How does a small protein hold on to a helical surface where greasy side chains lie among polar ones? It has to cover leucine, isoleucine and valine without stranding the neighbouring lysine, asparagine and glutamine away from water. That is the problem posed by this site on the LXG domain of a WXG superfamily protein from Butyrivibrio. All structures and binding outcomes here are computed, and none has been measured.

The target sequence is: MISNELKGELQNEIKILYQNYEQEAIKAYMPLIKALTNAVLPYTATGGKEIQNIIQGIQNGVEAYKHTDIIGMADALATALININERQWKV

The starting design, a 71-residue minibinder, is: SARRPASAYASMSDAEIRDLLRRFIVLLHDVLGFPLDDEGKRTRVVERLFARAREGRDLTTAVVERVIEEV

The predicted pose of the binder on its target:
């Protein structure tokens, strides 16, 4: 499970992206992608549908970022977060 | 024998797990800047990480960095 702090940061980033606060949202995006990528790494080899969807969401987010596709960036994080919430990760 | 147990999700074969790891190490290159430009190196890293996961050992950023240096 990702930390409550990271979860809150993801939720806020999704909100800012959908509200079209473009400069602020773009600046914060890749640091959150990095944090999310690190959080998922330990679970990668366990497999499962939620892990596949989380990885795909991160990949889609990186691609959307490259093209400044603000809605795509928000959609990617929302998809990743939904699948994180459906997969309970224990420490 | 290295069979993975079935789970509540769709079962994944060893090949499917390797493909998932390969997709993930592309993210390590693109997102975290790990030096994984070379396709041969990516393949060797995937196999090392897969072997580690089959042993039940954790995958961490430090482990990935060490594997990249060794291959």
């Amino acid at each position: 499970m990702i930390s409550n702090e990271l979860k809150g940061e993801l939720q806020n980033e999704i909100k800012i992206l959908y509200q079209n606060y473009e400069q602020e949202a773009i600046k914060a995006y890749m640091p959150l992608i990095k944090a999310l990528t690190n959080a998922v790494l330990p679970y990668t080899a366990t497999g499962g549908k939620e892990i596949q969807n989380i990885i795909q969401g991160i990949q889609n987010g990186v691609e959307a970022y490259k093209h400044t596709d603000i809605i795509g960036m928000a959609d990617a994080l929302a998809t990743a977060l939904i699948n994180i919430n459906e997969r309970q990760w224990k420490v | 024998s290295a069979r993975r147990p079935a789970s509540a999700y769709a079962s994944m074969s060893d090949a499917e797990i390797r493909d998932l790891l390969r997709r993930f190490i592309v993210l390590l290159h693109d997102v975290l800047g790990f030096p994984l430009d070379d396709e041969g190196k990516r393949t060797r890293v995937v196999e090392r990480l897969f072997a580690r996961a089959r042993e039940g050992r954790d995958l961490t950023t430090a482990v990935v960095e060490r594997v990249i240096e060794e291959v």

The binder's first helix lies along the target, running from the target's loop residues A45 and G47, past L41 and I55, to I33 and K34. A binder loop and the third helix add contacts at the target's L41 and N38. Each candidate makes one substitution in the incumbent, the best binder so far, and is compared with it.

Would you expect M12->N to destabilise the binder–target complex? No, the complex is predicted to be stabilised. The binder's M12, early in the first helix, rests against the target's G47, whereas asparagine makes no lasting contact. A small polar residue may suit this edge better than a long greasy one, though the contacts do not explain the gain. N12 is carried forward.

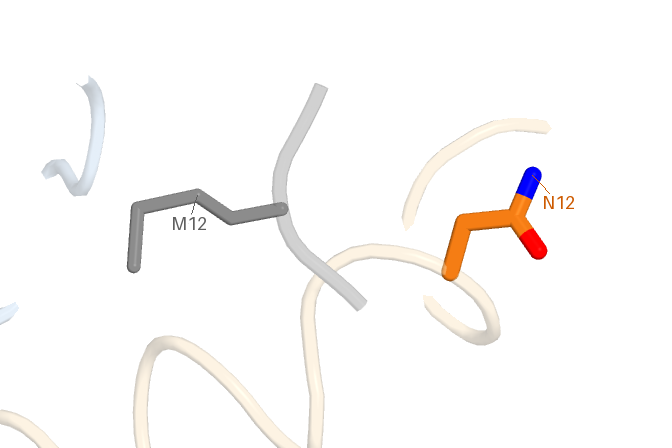
M12->N, with the old binder laid onto the new pose and no target residue near enough to draw; close-ups show the old side chain in gray, the new in orange and target residues in blue. Only one of the repeated predictions is pictured each time, with dashes for its possible hydrogen bonds; the description keeps to bonds found in a majority of the models.

Does T61->V bring about stronger predicted binding than the incumbent's? No, modelled binding weakens. In the binder's third helix, T61 hydrogen-bonds to the target's N38 in the starting design, but in the incumbent it only grazes N38 and L41. Valine swaps the hydroxyl for a methyl and settles against L41. That contact perhaps fails to repay the loss of a polar group near N38.

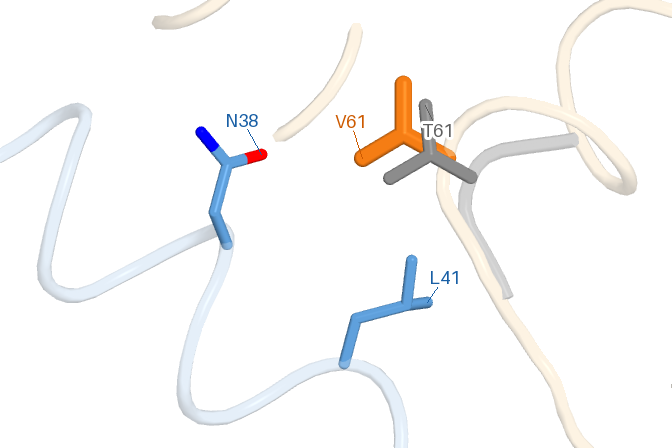
T61->V beside the target's N38 and L41.

Would L28->Y help or hurt the interaction with the target? Hurt, and badly, by prediction. The first-helix leucine hardly reaches the target's T37. Tyrosine presses against T37 and hydrogen-bonds to the target's N38, but the binder's L20 loses the target's I55 and its L32 loses T37. The large ring seems to gain its own contacts at the expense of the helix's overall fit.

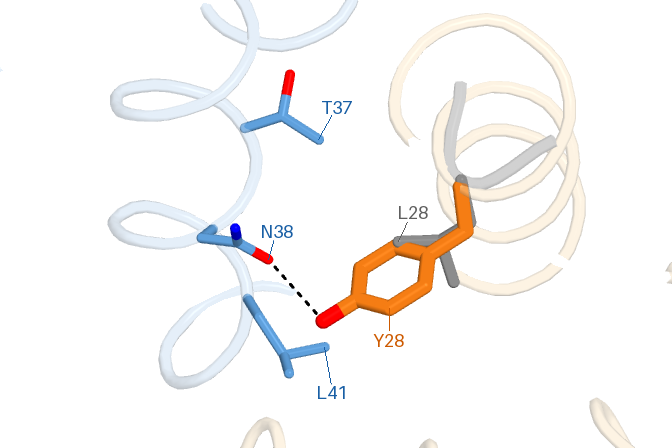
L28->Y with the target's T37, N38 and L41.

Is the V31->Y variant expected to bind the target more tightly than the incumbent? No, predicted binding is far weaker. V31, near the end of the first helix, nestles against the target's I33 and K34. With tyrosine, no reliable bound arrangement emerges, which suggests that a space suited to valine cannot take a ring.

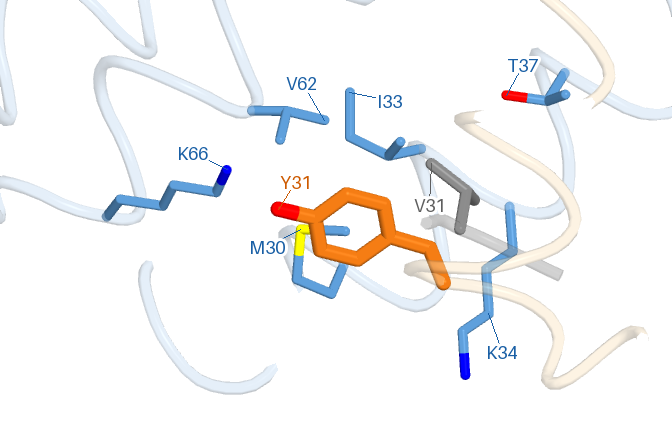
V31->Y among the target's M30, I33, K34, T37, V62 and K66.

Would you expect V31->I to destabilise the complex? Yes, it is likely destabilised. Isoleucine keeps valine's contacts with the target's I33 and K34 and also reaches V62, but the binder's neighbouring L32 comes away from the target's T37. Even one extra carbon may be enough to shift this end of the helix.

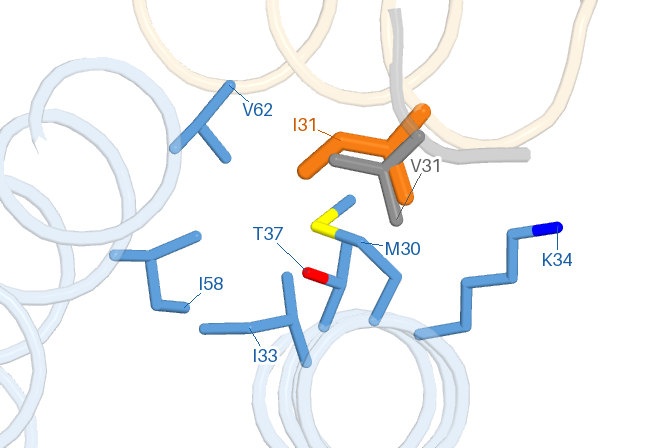
V31->I with the target's I33, K34, T37 and V62.

Does T60->Y lead to stronger modelled binding? No, it is predicted to weaken sharply. This position, in the binder loop before the third helix, only brushes the target's L41 with either side chain. The binder's T61 even regains its hydrogen bond to the target's N38, so the contacts leave the loss unexplained. Threonine may matter to the shape of the binder itself.

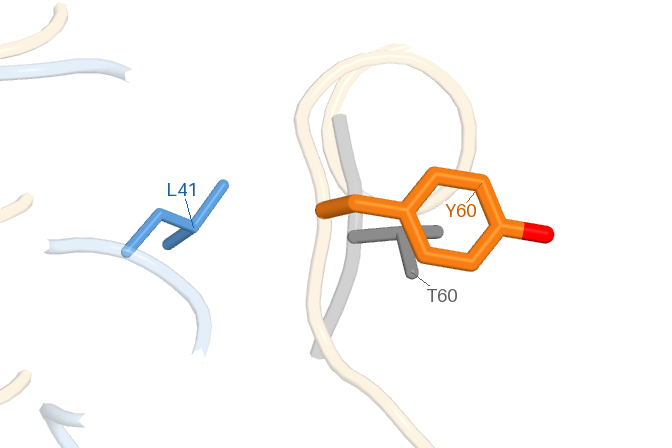
T60->Y near the target's L41.

Would L20->R help or hurt the interaction? It is predicted to hurt severely. The binder's L20, in the first helix, lies against the target's Q52 and I55. Arginine keeps Q52, gives up I55 and hydrogen-bonds to the backbone of the target's A45 and G47, while the binder's L21 picks up A45. The new bonds may not cover the cost of drawing a long, charged side chain out of water and leaving I55.

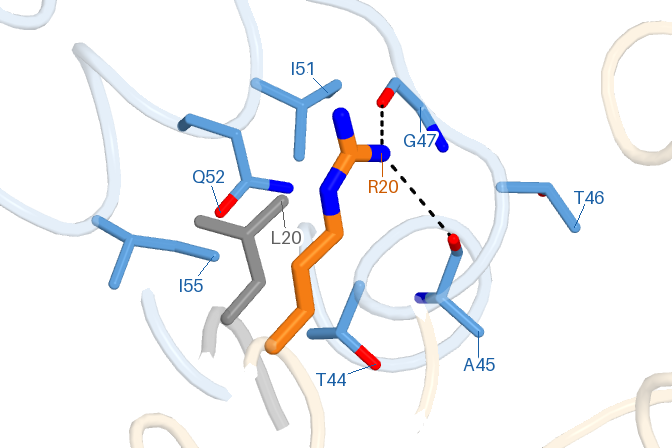
L20->R with the target's A45, G47, Q52 and I55.

Is the D30->N variant predicted to bind more tightly than the incumbent? No, it is expected to bind far more weakly. Neither side chain at this first-helix position holds a lasting contact with the target. Elsewhere, the binder's L27 gains the target's I55 and its L32 loses T37. Asparagine has nearly the shape of aspartate but no charge, so a lost attraction to the target's nearby K66 is a possible cause, though no contact confirms it.

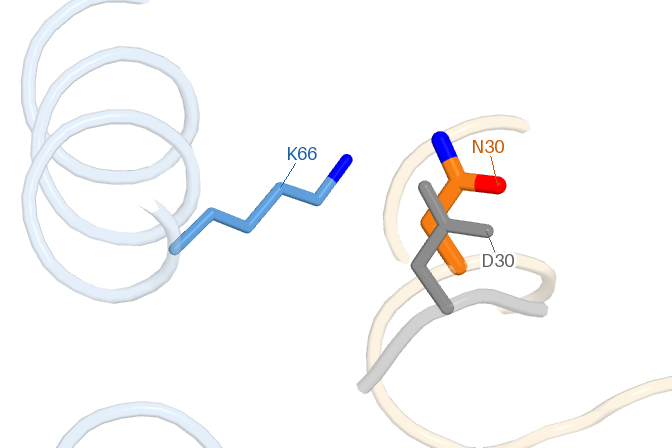
D30->N and the target's K66.

Would you expect L20->D to destabilise the complex? No, the complex is likely stabilised. Aspartate lets go of the target's Q52 but, unlike arginine, stays against I55. The binder's L21 gains the target's A45, and its R23 gains a hydrogen bond involving backbone with the target's Q59. Since the A45 contact also appears with arginine, it is unlikely to explain the gain alone. A short side chain may let the helix settle while keeping its charge in water. D20 joins N12 in the incumbent.

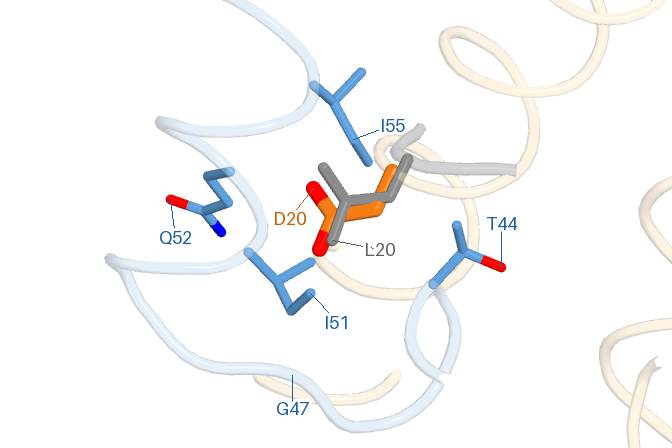
L20->D with the target's T44, G47, Q52 and I55.

Does L27->I bring about stronger predicted binding? No, it roughly matches the incumbent's. In the first helix, L27 sits against the target's I58 and Q59. Isoleucine keeps both and adds I55, and the binder's V31 reaches the target's M30. However, the binder's R23 loses its bond to Q59, and its L32 leaves the target's T37 and N38. The gains and losses appear to cancel, and leucine stays.

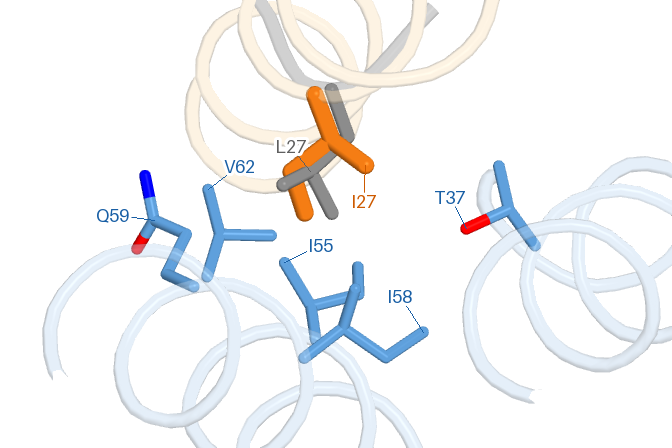
L27->I with the target's I55, I58, Q59 and V62.

Would V31->Y help or hurt now that the binder carries D20? Hurt, and the predicted loss is again large. Valine's fit against the target's I33 and K34 gives way to a complex that cannot be modelled with confidence. The change further up the helix has apparently made no room for a ring here.

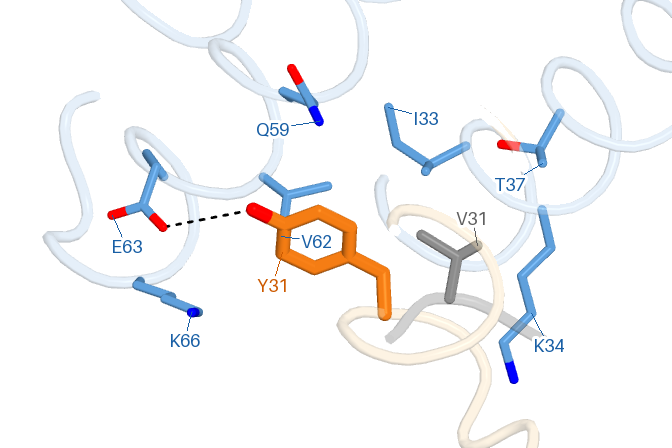
V31->Y with the target's I33, K34, T37, V62 and K66.

With D20 in place, is the L28->Y variant expected to bind more tightly than the incumbent? No, modelled binding is much weaker. Leucine still only skims the target's T37, and this time tyrosine yields no trustworthy pose. A residue that makes little contact does not necessarily have spare room around it.

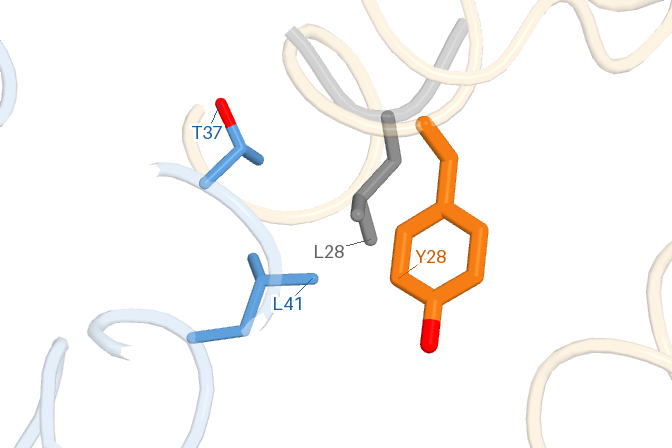
L28->Y beside the target's T37 and L41.

Would you expect L27->F to destabilise the complex? Yes, the prediction is a large destabilisation. Leucine fits against the target's I58 and Q59, but with phenylalanine the binder has no dependable placement. Both side chains are hydrophobic, and isoleucine is tolerated, so the ring's size and flat shape are the likely trouble.

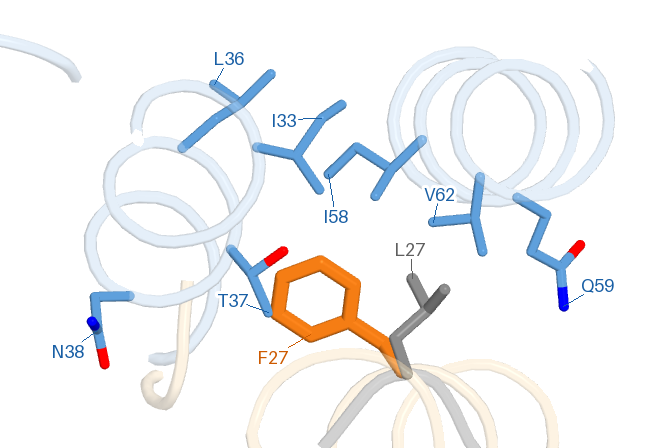
L27->F, with the variant laid onto the earlier design's pose, among the target's I33, L36, T37, I58, Q59 and V62.

Does L21->F give stronger predicted binding than the incumbent's? No, computed binding falls steeply. The binder's L21 covers T44 and A45, where the target's helix turns into a loop. The phenylalanine variant finds no convincing bound position. These small target residues may offer no recess deep enough for a ring.

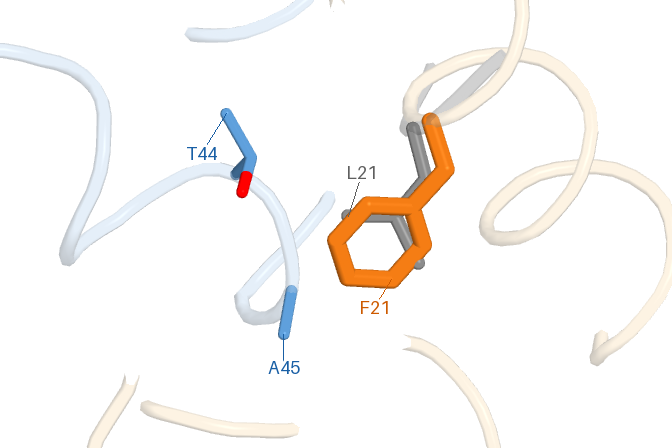
L21->F with the target's T44 and A45.

Would L32->V help or hurt the interaction? Hurt, by a wide predicted margin. At the end of the first helix, the binder's L32 spans the target's K34, T37 and N38, and with valine the pose becomes uncertain. Valine is shorter and less comfortable in a helix, so it may both fall short of the target and unsettle the binder.

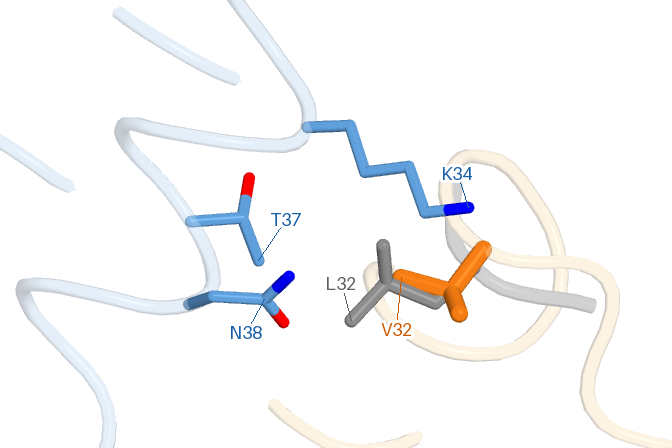
L32->V with the target's K34, T37 and N38.

Is the A10->M variant expected to bind more tightly than the incumbent? Yes, it is predicted to bind more tightly. Neither alanine nor methionine, near the start of the binder's first helix, keeps in touch with the target, so the contacts offer no explanation. An effect on the binder's own structure is possible. M10 is kept alongside N12 and D20.

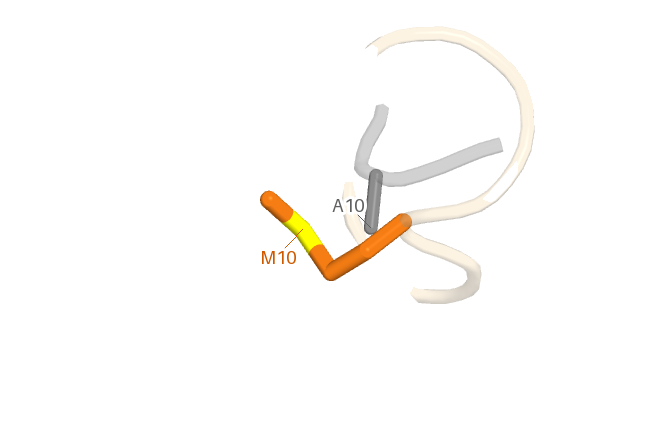
A10->M, with no target residue near enough to draw.

Would you expect F24->Y to destabilise the complex? Yes, it is likely destabilised. The binder's F24 sits at the centre of the interface, against the target's T37, V40, L41, T44 and I55. Tyrosine adds a hydrogen bond to the backbone of T37 but loses I55, and the binder's T61 slips off L41. Accommodating the hydroxyl probably disturbs a largely nonpolar fit.

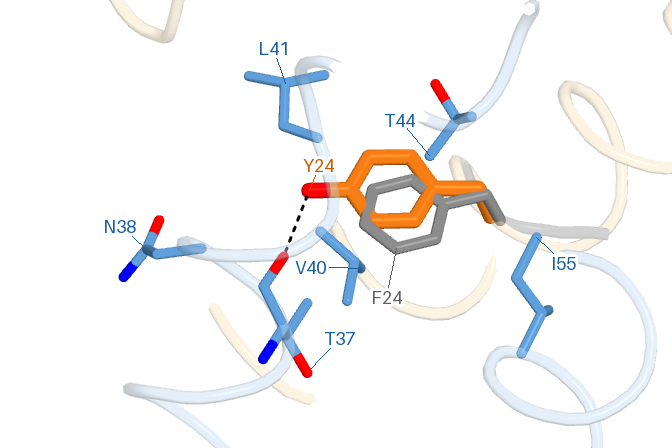
F24->Y among the target's T37, V40, L41, T44 and I55.

Does F24->N bring about stronger predicted binding? No, it weakens drastically in the model, and no credible pose remains. Asparagine is small and polar, so it probably cannot fill the hollow that phenylalanine occupies between the target's V40, L41 and I55. Tyrosine, which keeps the ring, costs less.

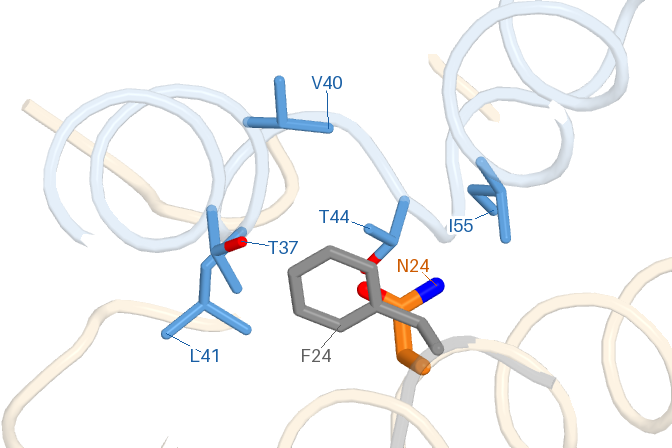
F24->N, with the variant laid onto the earlier design's pose, among the target's T37, V40, L41, T44 and I55.

The best design overall carries A10->M/M12->N/L20->D. It is predicted to bind far better than the starting design, and its interface is modelled with confidence.

Its sequence is: SARRPASAYMSNSDAEIRDDLRRFIVLLHDVLGFPLDDEGKRTRVVERLFARAREGRDLTTAVVERVIEEV

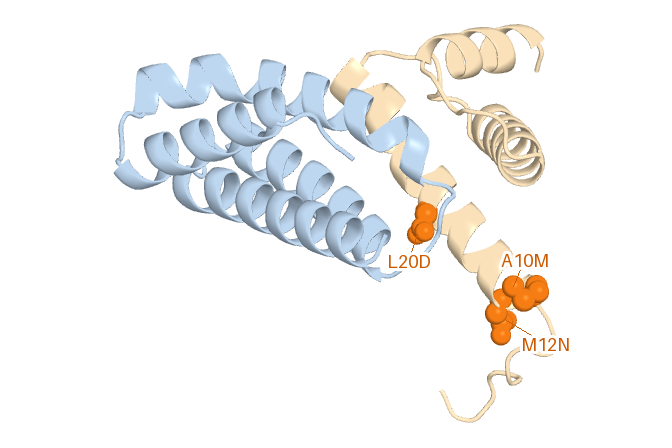
The whole final complex, with the target in pale blue, the binder in pale orange and the side chains that differ from the start as orange spheres.

For this target, the predictions favor a closely fitted hydrophobic face on the binder's first helix. It centres on phenylalanine at 24, against the target's T37, V40, L41, T44 and I55. Around it, they favor leucine at 21 for the target's T44 and A45, leucine or isoleucine at 27 for I58 and Q59, valine at 31 for I33 and K34, and leucine at 32 for K34 and T37. The binder's I17 covers the target's A45 and G47, its R23 rests on I55, and its L59, T61 and V64 gather around L41. Of these, only 61 is varied, and threonine is preferred to valine.

The predicted gains come from outside that core, with methionine at binder position 10, asparagine at 12 and aspartate at 20. Aspartate at 30 and threonine at 60 are worth keeping despite making little or no contact. The predictions argue against aromatic rings at 21, 27, 28, 31 and 60, arginine at 20, polar groups at 24, a larger side chain at 31 and valine at 32. On this surface, an added hydrogen bond or contact is a poor guide to predicted binding when it comes at the expense of the existing fit.